Target: BON domain-containing protein from *Salinibacterium hongtaonis*: MIDRGVERDSIVTSPLFEIVIKGTLSDPVAALLEGFRVTEVASGWTHLVGPIPDQARLQGILSVFSYLNIELVSVNPVTHP
Starting antibody Fv, with heavy chain (HC) and light chain (LC) each numbered sequentially: VH: QVQLVQSGAEVKKPGSSVKVSCKASGGSILAGRISWVRQAPGQGLEWMGWIYPLLGTTNYAQKFQGRVIITADESSNTAYMELNSLKSEDTAVYYCAKERPYNSSEKVITKGNAFGIWGQGTMVTVSS VL: DIVLTQTPLSLPVSLGDQASISCRSSQSVLDNFGINLFHWYLQKPGQSPKLLIYKASNRYSGVPDRFSGSGSGTDFTLKISRVEAEDLGVYFCSQTDYDARTTFGAGTKLELK

A model of the two together, with the target as the first chain:
């Protein structure tokens, strides 16, 4: 399957998570979270929603946040209506 | 505000290797991908590959697969491009380039991004 | 492989002219969010390329408002409303794919008549 397999299979998506961090989105963190949408920037917090396909990806994100001293507020799966 | 400064010009013999450095200042090498792009004399721009230093991943153009090695060293804030088995057609100016900074007015962090910051270029001449 | 075809390859102008450069992609450059992963660069003689327009229509920092980009999907246009001497050089269109792999058009040389 080609690099465009994601496009052809766009209806097949990774589980979505909401990530909330304190502060604004810095360049290293933005680069880490490609494919995320910024849903809210309020009260000194940044809310993002995006795909986290598996636990290894989540662990990788958390490790990088720790390395960069990013203050994580929450990580929650996005629940469906 | 991020600046990229590359190593100086090099003259190489066919069959040898070259390693060009690209040092970032005013920002971290970890911020997004660093690409290498070359331009043969009188020719257009040719993308060679990228490194994503934060994740330690690379992606190479098929033409250069097996000959190019792109690395990054966080402690020196420097990326490197090594091209092996040099031929005369590898004579070119080699640029490093970084993706433009994230703009908070953007609601989606896209996977593809434009090159907002370019090094000054490194001339590599391959001749007998 | 996405191929970008620029027209014209050479565009002679007088200062103050309006200039228009086209780029056509062999495949759509829209991503899953409807964003065109398509960009324009200017390379002045003896210099590195510089970003002008990103994501089809957004002027990069420091780019004068006489530059505008338009188009979507496969057909893109860069316009210069009044050409100035500092605008001369080679214009490259570019796309990036989902793997952040990049291709460039062959370039359009904007030069004095």
């Amino acid at each position: 399957m080609i690099d465009r397999g994601v496009e052809r299979d766009s209806i097949v998506t990774s589980p979505l998570f909401e990530i909330v961090i304190k502060g604004t989105l810095s360049d290293p963190v933005a680069a880490l979270l490609e494919g995320f949408r910024v849903t809210e920037v309020a009260s000194g917090w940044t809310h993002l929603v995006g795909p986290i396909p598996d636990q290894a990806r989540l662990q990788g994100i958390l490790s990088v946040f720790s390395y960069l001293n990013i203050e994580l507020v929450s990580v929650n799966p996005v629940t469906h209506p | 505000q991020v600046q990229l400064v590359q190593s100086g010009a090099e003259v190489k013999k066919p069959g040898s290797s070259v390693k060009v450095s690209c040092k970032a200042s005013g920002g971290s090498i970890l911020a997004g991908r660093i690409s290498w792009v070359r331009q043969a004399p009188g020719q257009g721009l040719e993308w060679m590959g990228w490194i994503y230093p934060l994740l330690g991943t690379t992606n190479y153009a098929q033409k250069f697969q097996g000959r190019v090695i792109i690395t990054a060293d966080e402690s020196s804030n420097t990326a490197y491009m090594e091209l092996n088995s040099l031929k005369s057609e590898d004579t070119a100016v080699y640029y490093c380039a970084k993706e433009r900074p994230y703009n908070s007015s953007e609601k989606v962090i896209t996977k593809g991004n434009a090159f907002g910051i370019w090094g000054q270029g490194t001339m590599v001449t391959v001749s007998s | 492989d996405i191929v970008l075809t620029q027209t014209p390859l050479s565009l002679p102008v007088s200062l103050g002219d309006q200039a228009s450069i086209s780029c056509r992609s062999s495949q759509s450059v829209l991503d899953n969010f409807g964003i065109n992963l398509f960009h324009w660069y200017l390379q002045k003689p003896g210099q590195s390329p510089k970003l002008l327009i990103y994501k089809a229509s957004n002027r990069y920092s420091g780019v004068p408002d006489r530059f505008s980009g338009s188009g979507s999907g496969t057909d893109f246009t860069l316009k210069i409303s009044r050409v100035e001497a500092e605008d001369l050089g080679v214009y490259f269109c570019s796309q990036t794919d989902y793997d952040a792999r990049t291709t460039f058009g062959a370039g359009t040389k904007l030069e004095l008549k």

Every structure and every effect described here is computed by a predictive model, and none has been checked by experiment.

## Mutant 1: HC K107I

HC K107 sits in CDR-H3, where its backbone hydrogen-bonds with the backbone of target V38. The substitution replaces a long, positively charged side chain with a branched, greasy one. This mutant is predicted to bind more weakly than the starting design, which remains the running best. I107 has no reliably modelled position against the target, so the V38 pairing is no longer seen. Isoleucine also has a backbone that could pair this way, so the contacts alone don't explain the loss.

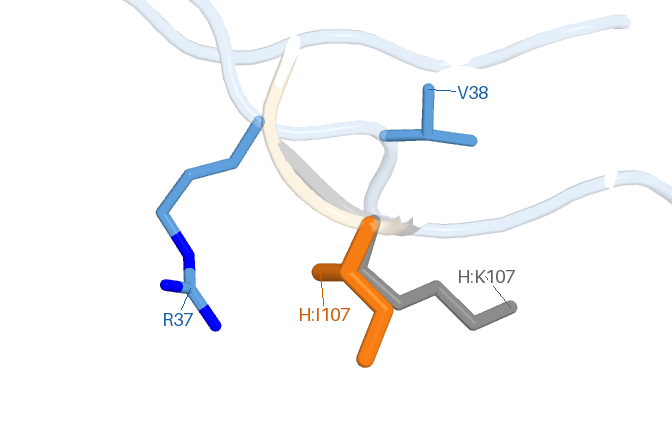
Close-up of HC K107I near target residues R37 and V38, with the old side chain in gray, the new one in orange and the target's residues in blue. Throughout, dashed lines are the polar contacts of just the one model drawn; the description keeps to bonds found in a majority of the models.

## Mutant 2: HC A31S

HC A31, in CDR-H1, rests against target D27 and P28. Serine is nearly the same size but adds a hydroxyl group. The predicted binding is about the same as that of the running best, and the substitution is not carried forward. S31 touches the same two residues. The likely reason is that so small a change leaves the contact surface almost as it was, and the model shows no new hydrogen bond from the hydroxyl.

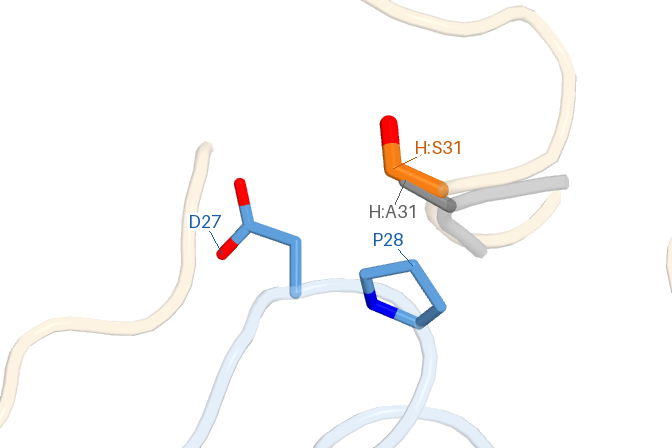
Close-up of HC A31S near target residues D27 and P28.

## Mutant 3: LC F33L

LC F33, in CDR-L1, is the light chain's one listed contact, lying against target G35. Leucine keeps the greasy character but gives up the aromatic ring. The mutant is predicted to bind more weakly, so F33 stays. L33 can't be placed with confidence at the interface. A plausible reason is that glycine has no side chain of its own, and the broad phenylalanine ring covers it better than the smaller leucine can.

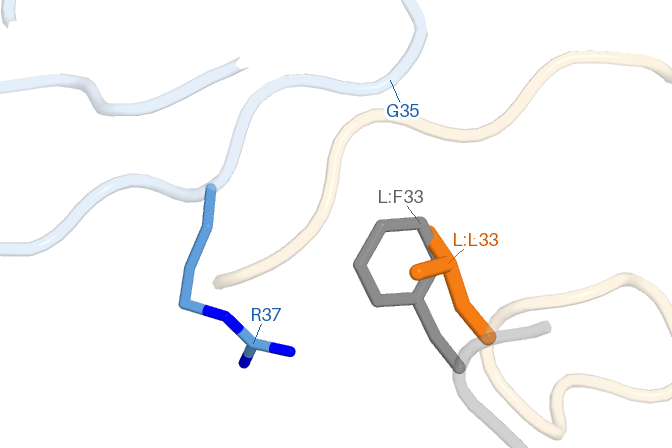
Close-up of LC F33L near target residues G35 and R37.

## Mutant 4: HC I109L

HC I109 is in the middle of CDR-H3. Its side chain meets target L25, A30, L33 and E34, while its backbone hydrogen-bonds with the backbones of G35 and F36. Leucine has the same atoms, branched differently. This mutant is predicted to bind far more tightly and becomes the running best. The backbone bonds persist, as does the contact with L25, A30 and L33, but L109 now meets F36 instead of E34. Nearby, HC Y102 also gains contact with D27. The gain probably reflects a greasy side chain exchanging a charged neighbour for an aromatic one.

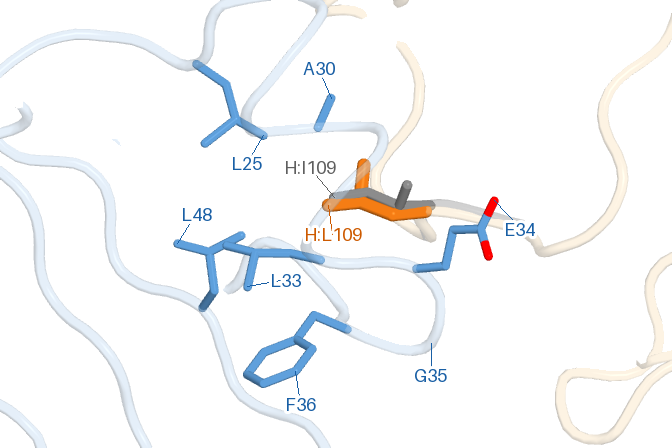
Close-up of HC I109L near target residues L25, A30, L33, E34, G35, F36 and L48.

## Mutant 5: HC K111I

HC K111, also in CDR-H3, lies against target E34. Lysine and glutamate carry opposite charges, yet no salt bridge is modelled between them. With isoleucine here, the predicted binding is tighter, and I111 joins L109 in the running best. I111 still touches E34, while HC A31 loses D27 and HC E74 loses its packing against Y67. Perhaps the lysine's charge was earning little, and a greasy side chain is easier to bury.

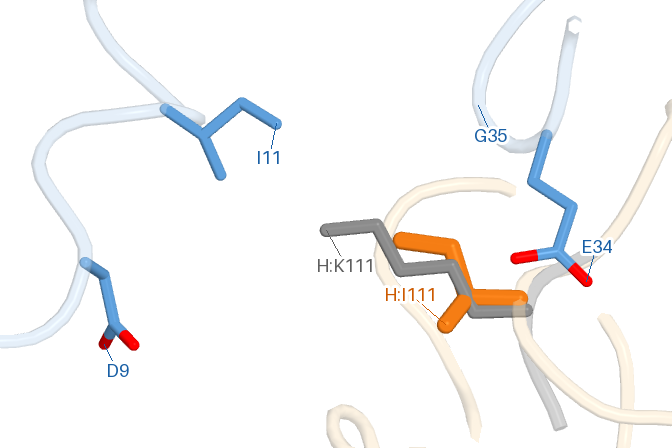
Close-up of HC K111I near target residues D9, I11, E34 and G35.

## Mutant 6: HC Y102R and HC T110S

Two CDR-H3 substitutions come together. HC Y102 covers target L25, D27 and A30, and its backbone hydrogen-bonds to D27. HC T110 makes only slight contact with E34. The pair is predicted to bind more weakly and is set aside. R102 forms a salt bridge with E34 but loses all of the tyrosine's contacts; S110 keeps the slight touch, and HC K107 now packs against V38. The new charge pair seemingly doesn't repay what is lost, though this mutant can't say how much each substitution contributes.

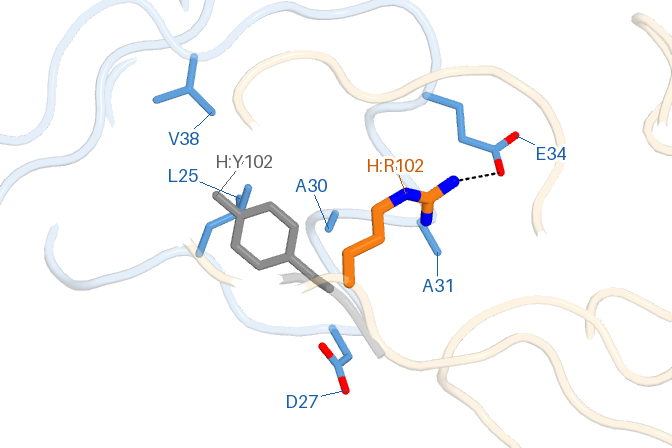
Close-up of HC Y102R near target residues L25, D27, A30, A31, E34 and V38.

## Mutant 7: HC Y102R

Here the arginine is tried alone, again replacing the tyrosine that covers L25, D27 and A30. On its own it is still predicted to bind more weakly than the running best, which keeps Y102. The salt bridge with E34 forms again, the tyrosine's contacts vanish again, and HC L30 loses its contact with Y67. Arginine can answer E34's negative charge, but it probably makes a poor substitute for an aromatic ring beside greasy L25 and A30.

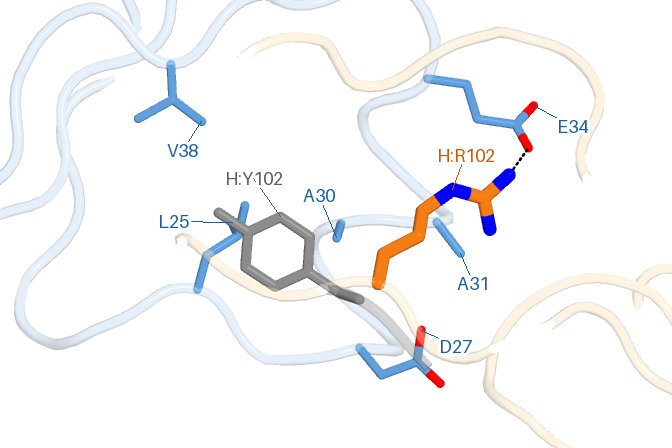
Close-up of HC Y102R, tried alone, near target residues L25, D27, A30, A31, E34 and V38.

## Mutant 8: HC P101H and HC T110S

HC P101, next to Y102, only grazes target D27, and T110 only grazes E34. Histidine brings a polar ring, while serine trims a methyl group from threonine. Together they are predicted to bind far more weakly, and neither is kept. Yet H101 gains a hydrogen bond to D27 and fuller contact with it, while S110 touches E34 as lightly as before. The contacts therefore don't explain the result. Losing proline's stiffness may disturb the loop, but the two substitutions are not separated here.

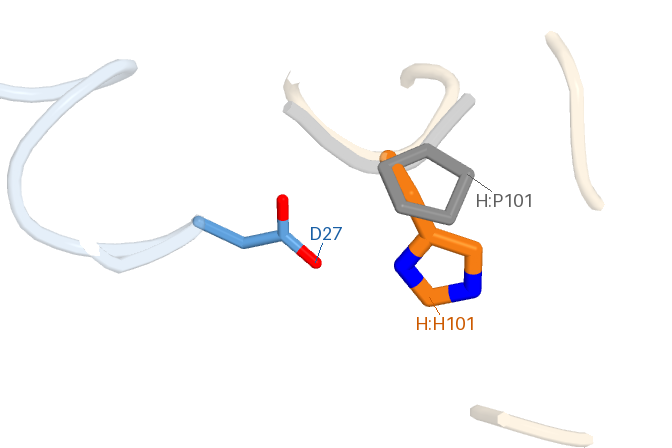
Close-up of HC P101H near target residue D27.

## Mutant 9: HC L30I and HC L109I

HC L30, in CDR-H1, rests on target Y67. HC L109 fills the space beside L25, A30, L33 and F36, and this substitution returns it to the original isoleucine. The double mutant is predicted to bind far more weakly, so both leucines stay. I30 only brushes Y67, I109 trades F36 for E34 once more, and Y102 loses D27. The shift at 109 mirrors the one seen when leucine was introduced, so it probably contributes; the share due to L30I is unknown.

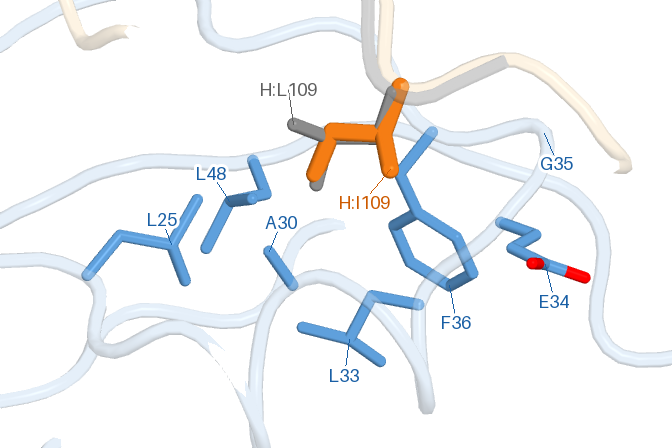
Close-up of HC L109I near target residues L25, A30, L33, E34, G35, F36 and L48.

## Mutant 10: HC R33K

HC R33, in CDR-H1, forms a salt bridge with target E34. Lysine is also positively charged, with a differently shaped end group. Predicted binding is essentially unchanged, and arginine stays in the running best. K33 keeps the salt bridge, while HC L55 gains contact with L32 and HC I111 with G35. The simplest reading is that either positive side chain can satisfy E34 from this position.

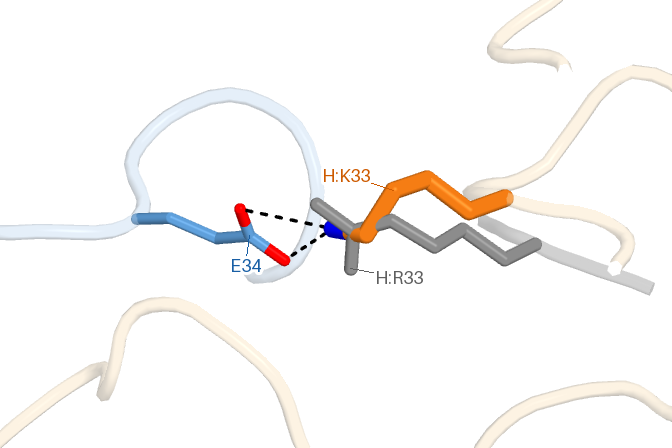
Close-up of HC R33K near target residue E34.

## Mutant 11: HC T110S

The serine already seen in two pairs is now tested by itself. HC T110 has only a glancing contact with target E34. Alone, the substitution is predicted to bind more weakly, and threonine is retained. S110 has the same glancing contact, and HC A31 even regains D27, so the contacts offer no explanation. The result does suggest that T110S may have contributed to the losses in both earlier pairs.

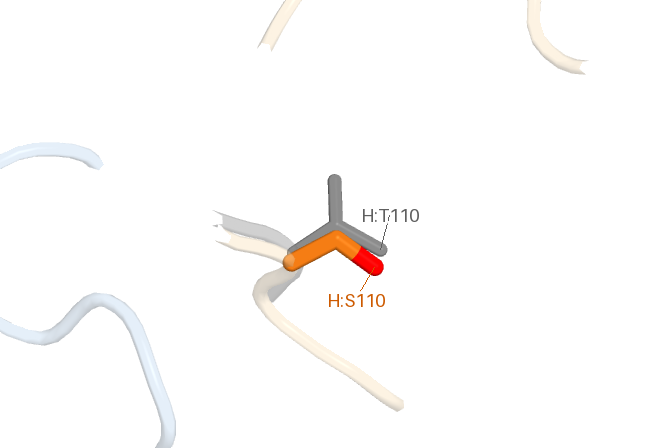
Close-up of HC T110S, with no target residue close enough to be drawn.

## Mutant 12: HC Y102F and HC G112F

Phenylalanine keeps the ring of Y102, which covers target L25, D27 and A30, but drops its hydroxyl. At HC G112, which lies at the edge of E34, it adds a large ring where there was no side chain. The pair is predicted to bind far more weakly and is rejected. Neither new residue has a trustworthy position at the interface. Bulk at 112 is one possible cause and the missing hydroxyl another; the pair can't tell them apart.

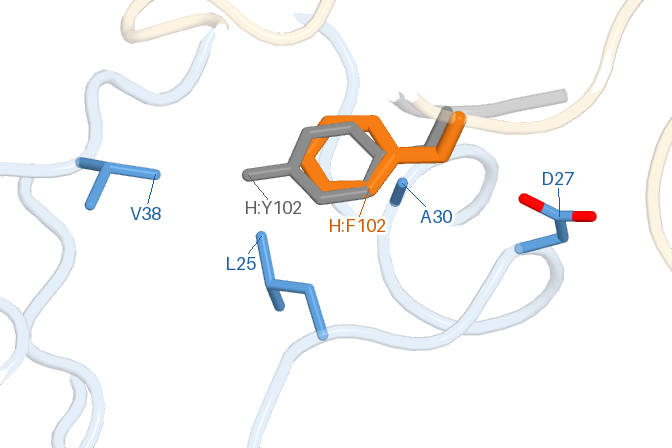
Close-up of HC Y102F near target residues L25, D27, A30 and V38.

## Mutant 13: HC L55F

HC L55, in CDR-H2, has a marginal contact with target L32. Phenylalanine is larger and aromatic. The mutant is predicted to bind far more weakly, so leucine remains. F55 actually gains contact, reaching both L32 and V64, which means the contact list doesn't account for the drop. The larger ring may fit only at a cost elsewhere, but that is a guess.

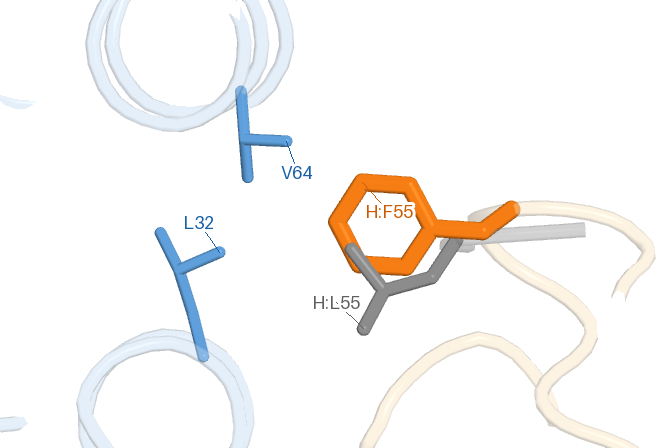
Close-up of HC L55F near target residues L32 and V64.

## Mutant 14: HC Y102D and LC F33L

HC Y102 again gives up its place against target L25, D27 and A30, this time to a short, negatively charged side chain. LC F33, which in the running best touches both G35 and R37, again becomes leucine. Predicted binding is far weaker, and both aromatics stay. Neither D102 nor L33 is confidently placed. Aspartate offers no ring for L25 and A30, and its charge matches that of D27, so it is a likely contributor; F33L also did worse alone, in the starting design.

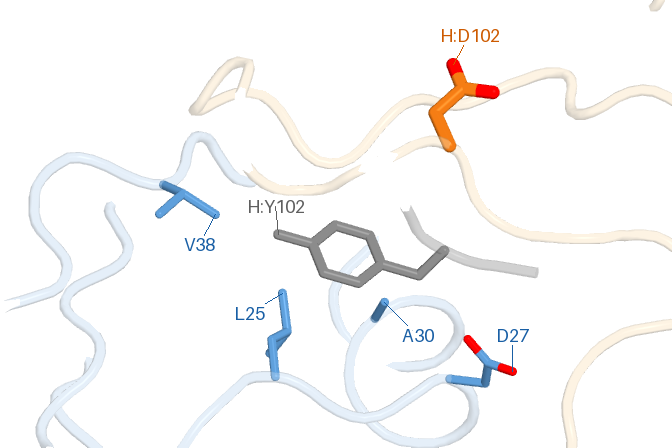
Close-up of HC Y102D, laid onto the earlier design's pose, near target residues L25, D27, A30 and V38.

## Mutant 15: HC G112A and HC A114D

HC G112 has a faint contact with target E34, and HC A114, further along CDR-H3, has none that lasts. The substitutions add a methyl group at 112 and a negative charge at 114. Together they are predicted to bind more tightly, and both enter the running best. Neither new residue holds a steady contact with the target. Instead, HC R33 swaps its salt bridge with E34 for contact with A31, including a hydrogen bond to that residue's backbone, and the HC Y52 side chain now hydrogen-bonds to the backbone of P28 rather than L32. HC A31 loses P28. The benefit may be indirect, and it can't be assigned to either substitution.

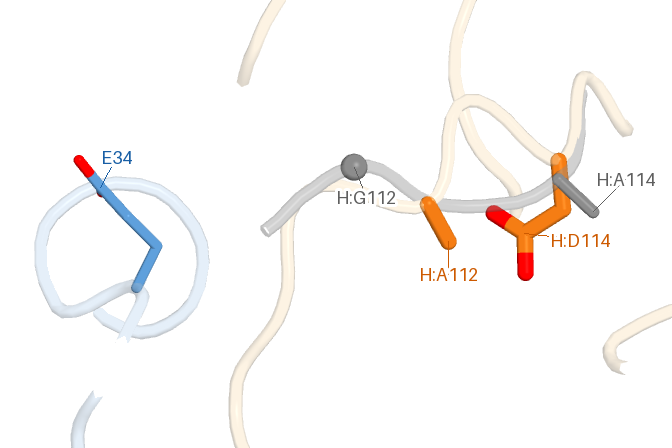
Close-up of HC G112A and HC A114D near target residue E34.

## Mutant 16: HC Y52N and HC I111L

HC Y52, in CDR-H2, lies against target A31 and L32, and its side chain hydrogen-bonds to the backbone of P28. HC I111 rests on E34. The pair is predicted to bind far more weakly, and the running best stands. Neither N52 nor L111 has a dependable modelled position. Asparagine is polar but lacks the tyrosine's ring, which probably matters beside A31 and L32. The effect of leucine at 111 remains unresolved.

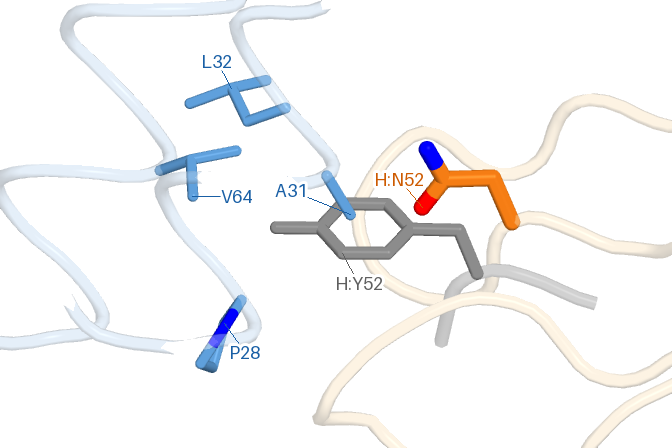
Close-up of HC Y52N near target residues P28, A31, L32 and V64.

## The best design

The overall best is the fifteenth mutant, which carries HC I109L, K111I, G112A and A114D and is predicted to bind far more tightly than the starting design.

Final design, HC and LC: VH: QVQLVQSGAEVKKPGSSVKVSCKASGGSILAGRISWVRQAPGQGLEWMGWIYPLLGTTNYAQKFQGRVIITADESSNTAYMELNSLKSEDTAVYYCAKERPYNSSEKVLTIANDFGIWGQGTMVTVSS VL: DIVLTQTPLSLPVSLGDQASISCRSSQSVLDNFGINLFHWYLQKPGQSPKLLIYKASNRYSGVPDRFSGSGSGTDFTLKISRVEAEDLGVYFCSQTDYDARTTFGAGTKLELK

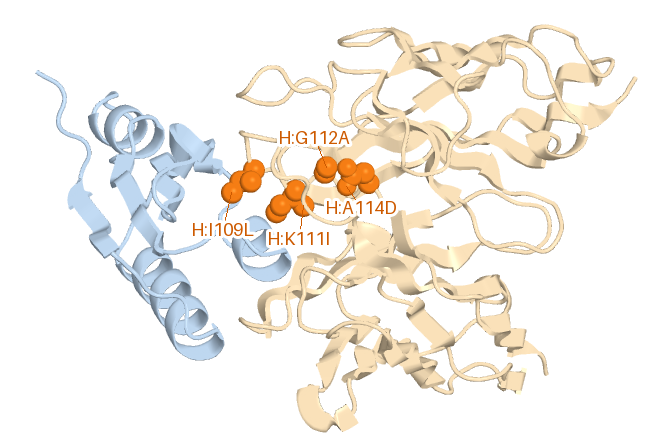
The whole final complex, with the target in pale blue, the binder in pale orange and the side chains that differ from the start as orange spheres.

## What this target wants from a binder

The predictions favor a CDR-H3 that pairs its backbone with target G35, F36 and V38 while setting greasy and aromatic side chains against L25, A30, L33 and F36. Leucine suits HC 109 better than isoleucine. Tyrosine suits HC 102: arginine fails there even alone, while phenylalanine and aspartate were tried only in company. Lysine is favored over isoleucine at HC 107, and threonine over serine at 110, though the contacts explain neither preference.

Around this core, the predictions favor phenylalanine at LC 33 against G35 and R37, and probably tyrosine at HC 52 against P28, A31 and L32. Leucines at HC 30, 54 and 55 cover a patch that includes G60, V64, Y67 and L68; phenylalanine at 55 is disfavored.

E34 invites positive charge, but a salt bridge to it is no guarantee. Isoleucine beats lysine at HC 111, arginine and lysine are interchangeable at HC 33 in the one background tested, and the best design has no salt bridge from R33 to E34. What to avoid, then, is giving up well-placed greasy or aromatic contact for a new charge, or assuming that more contacts mean tighter predicted binding.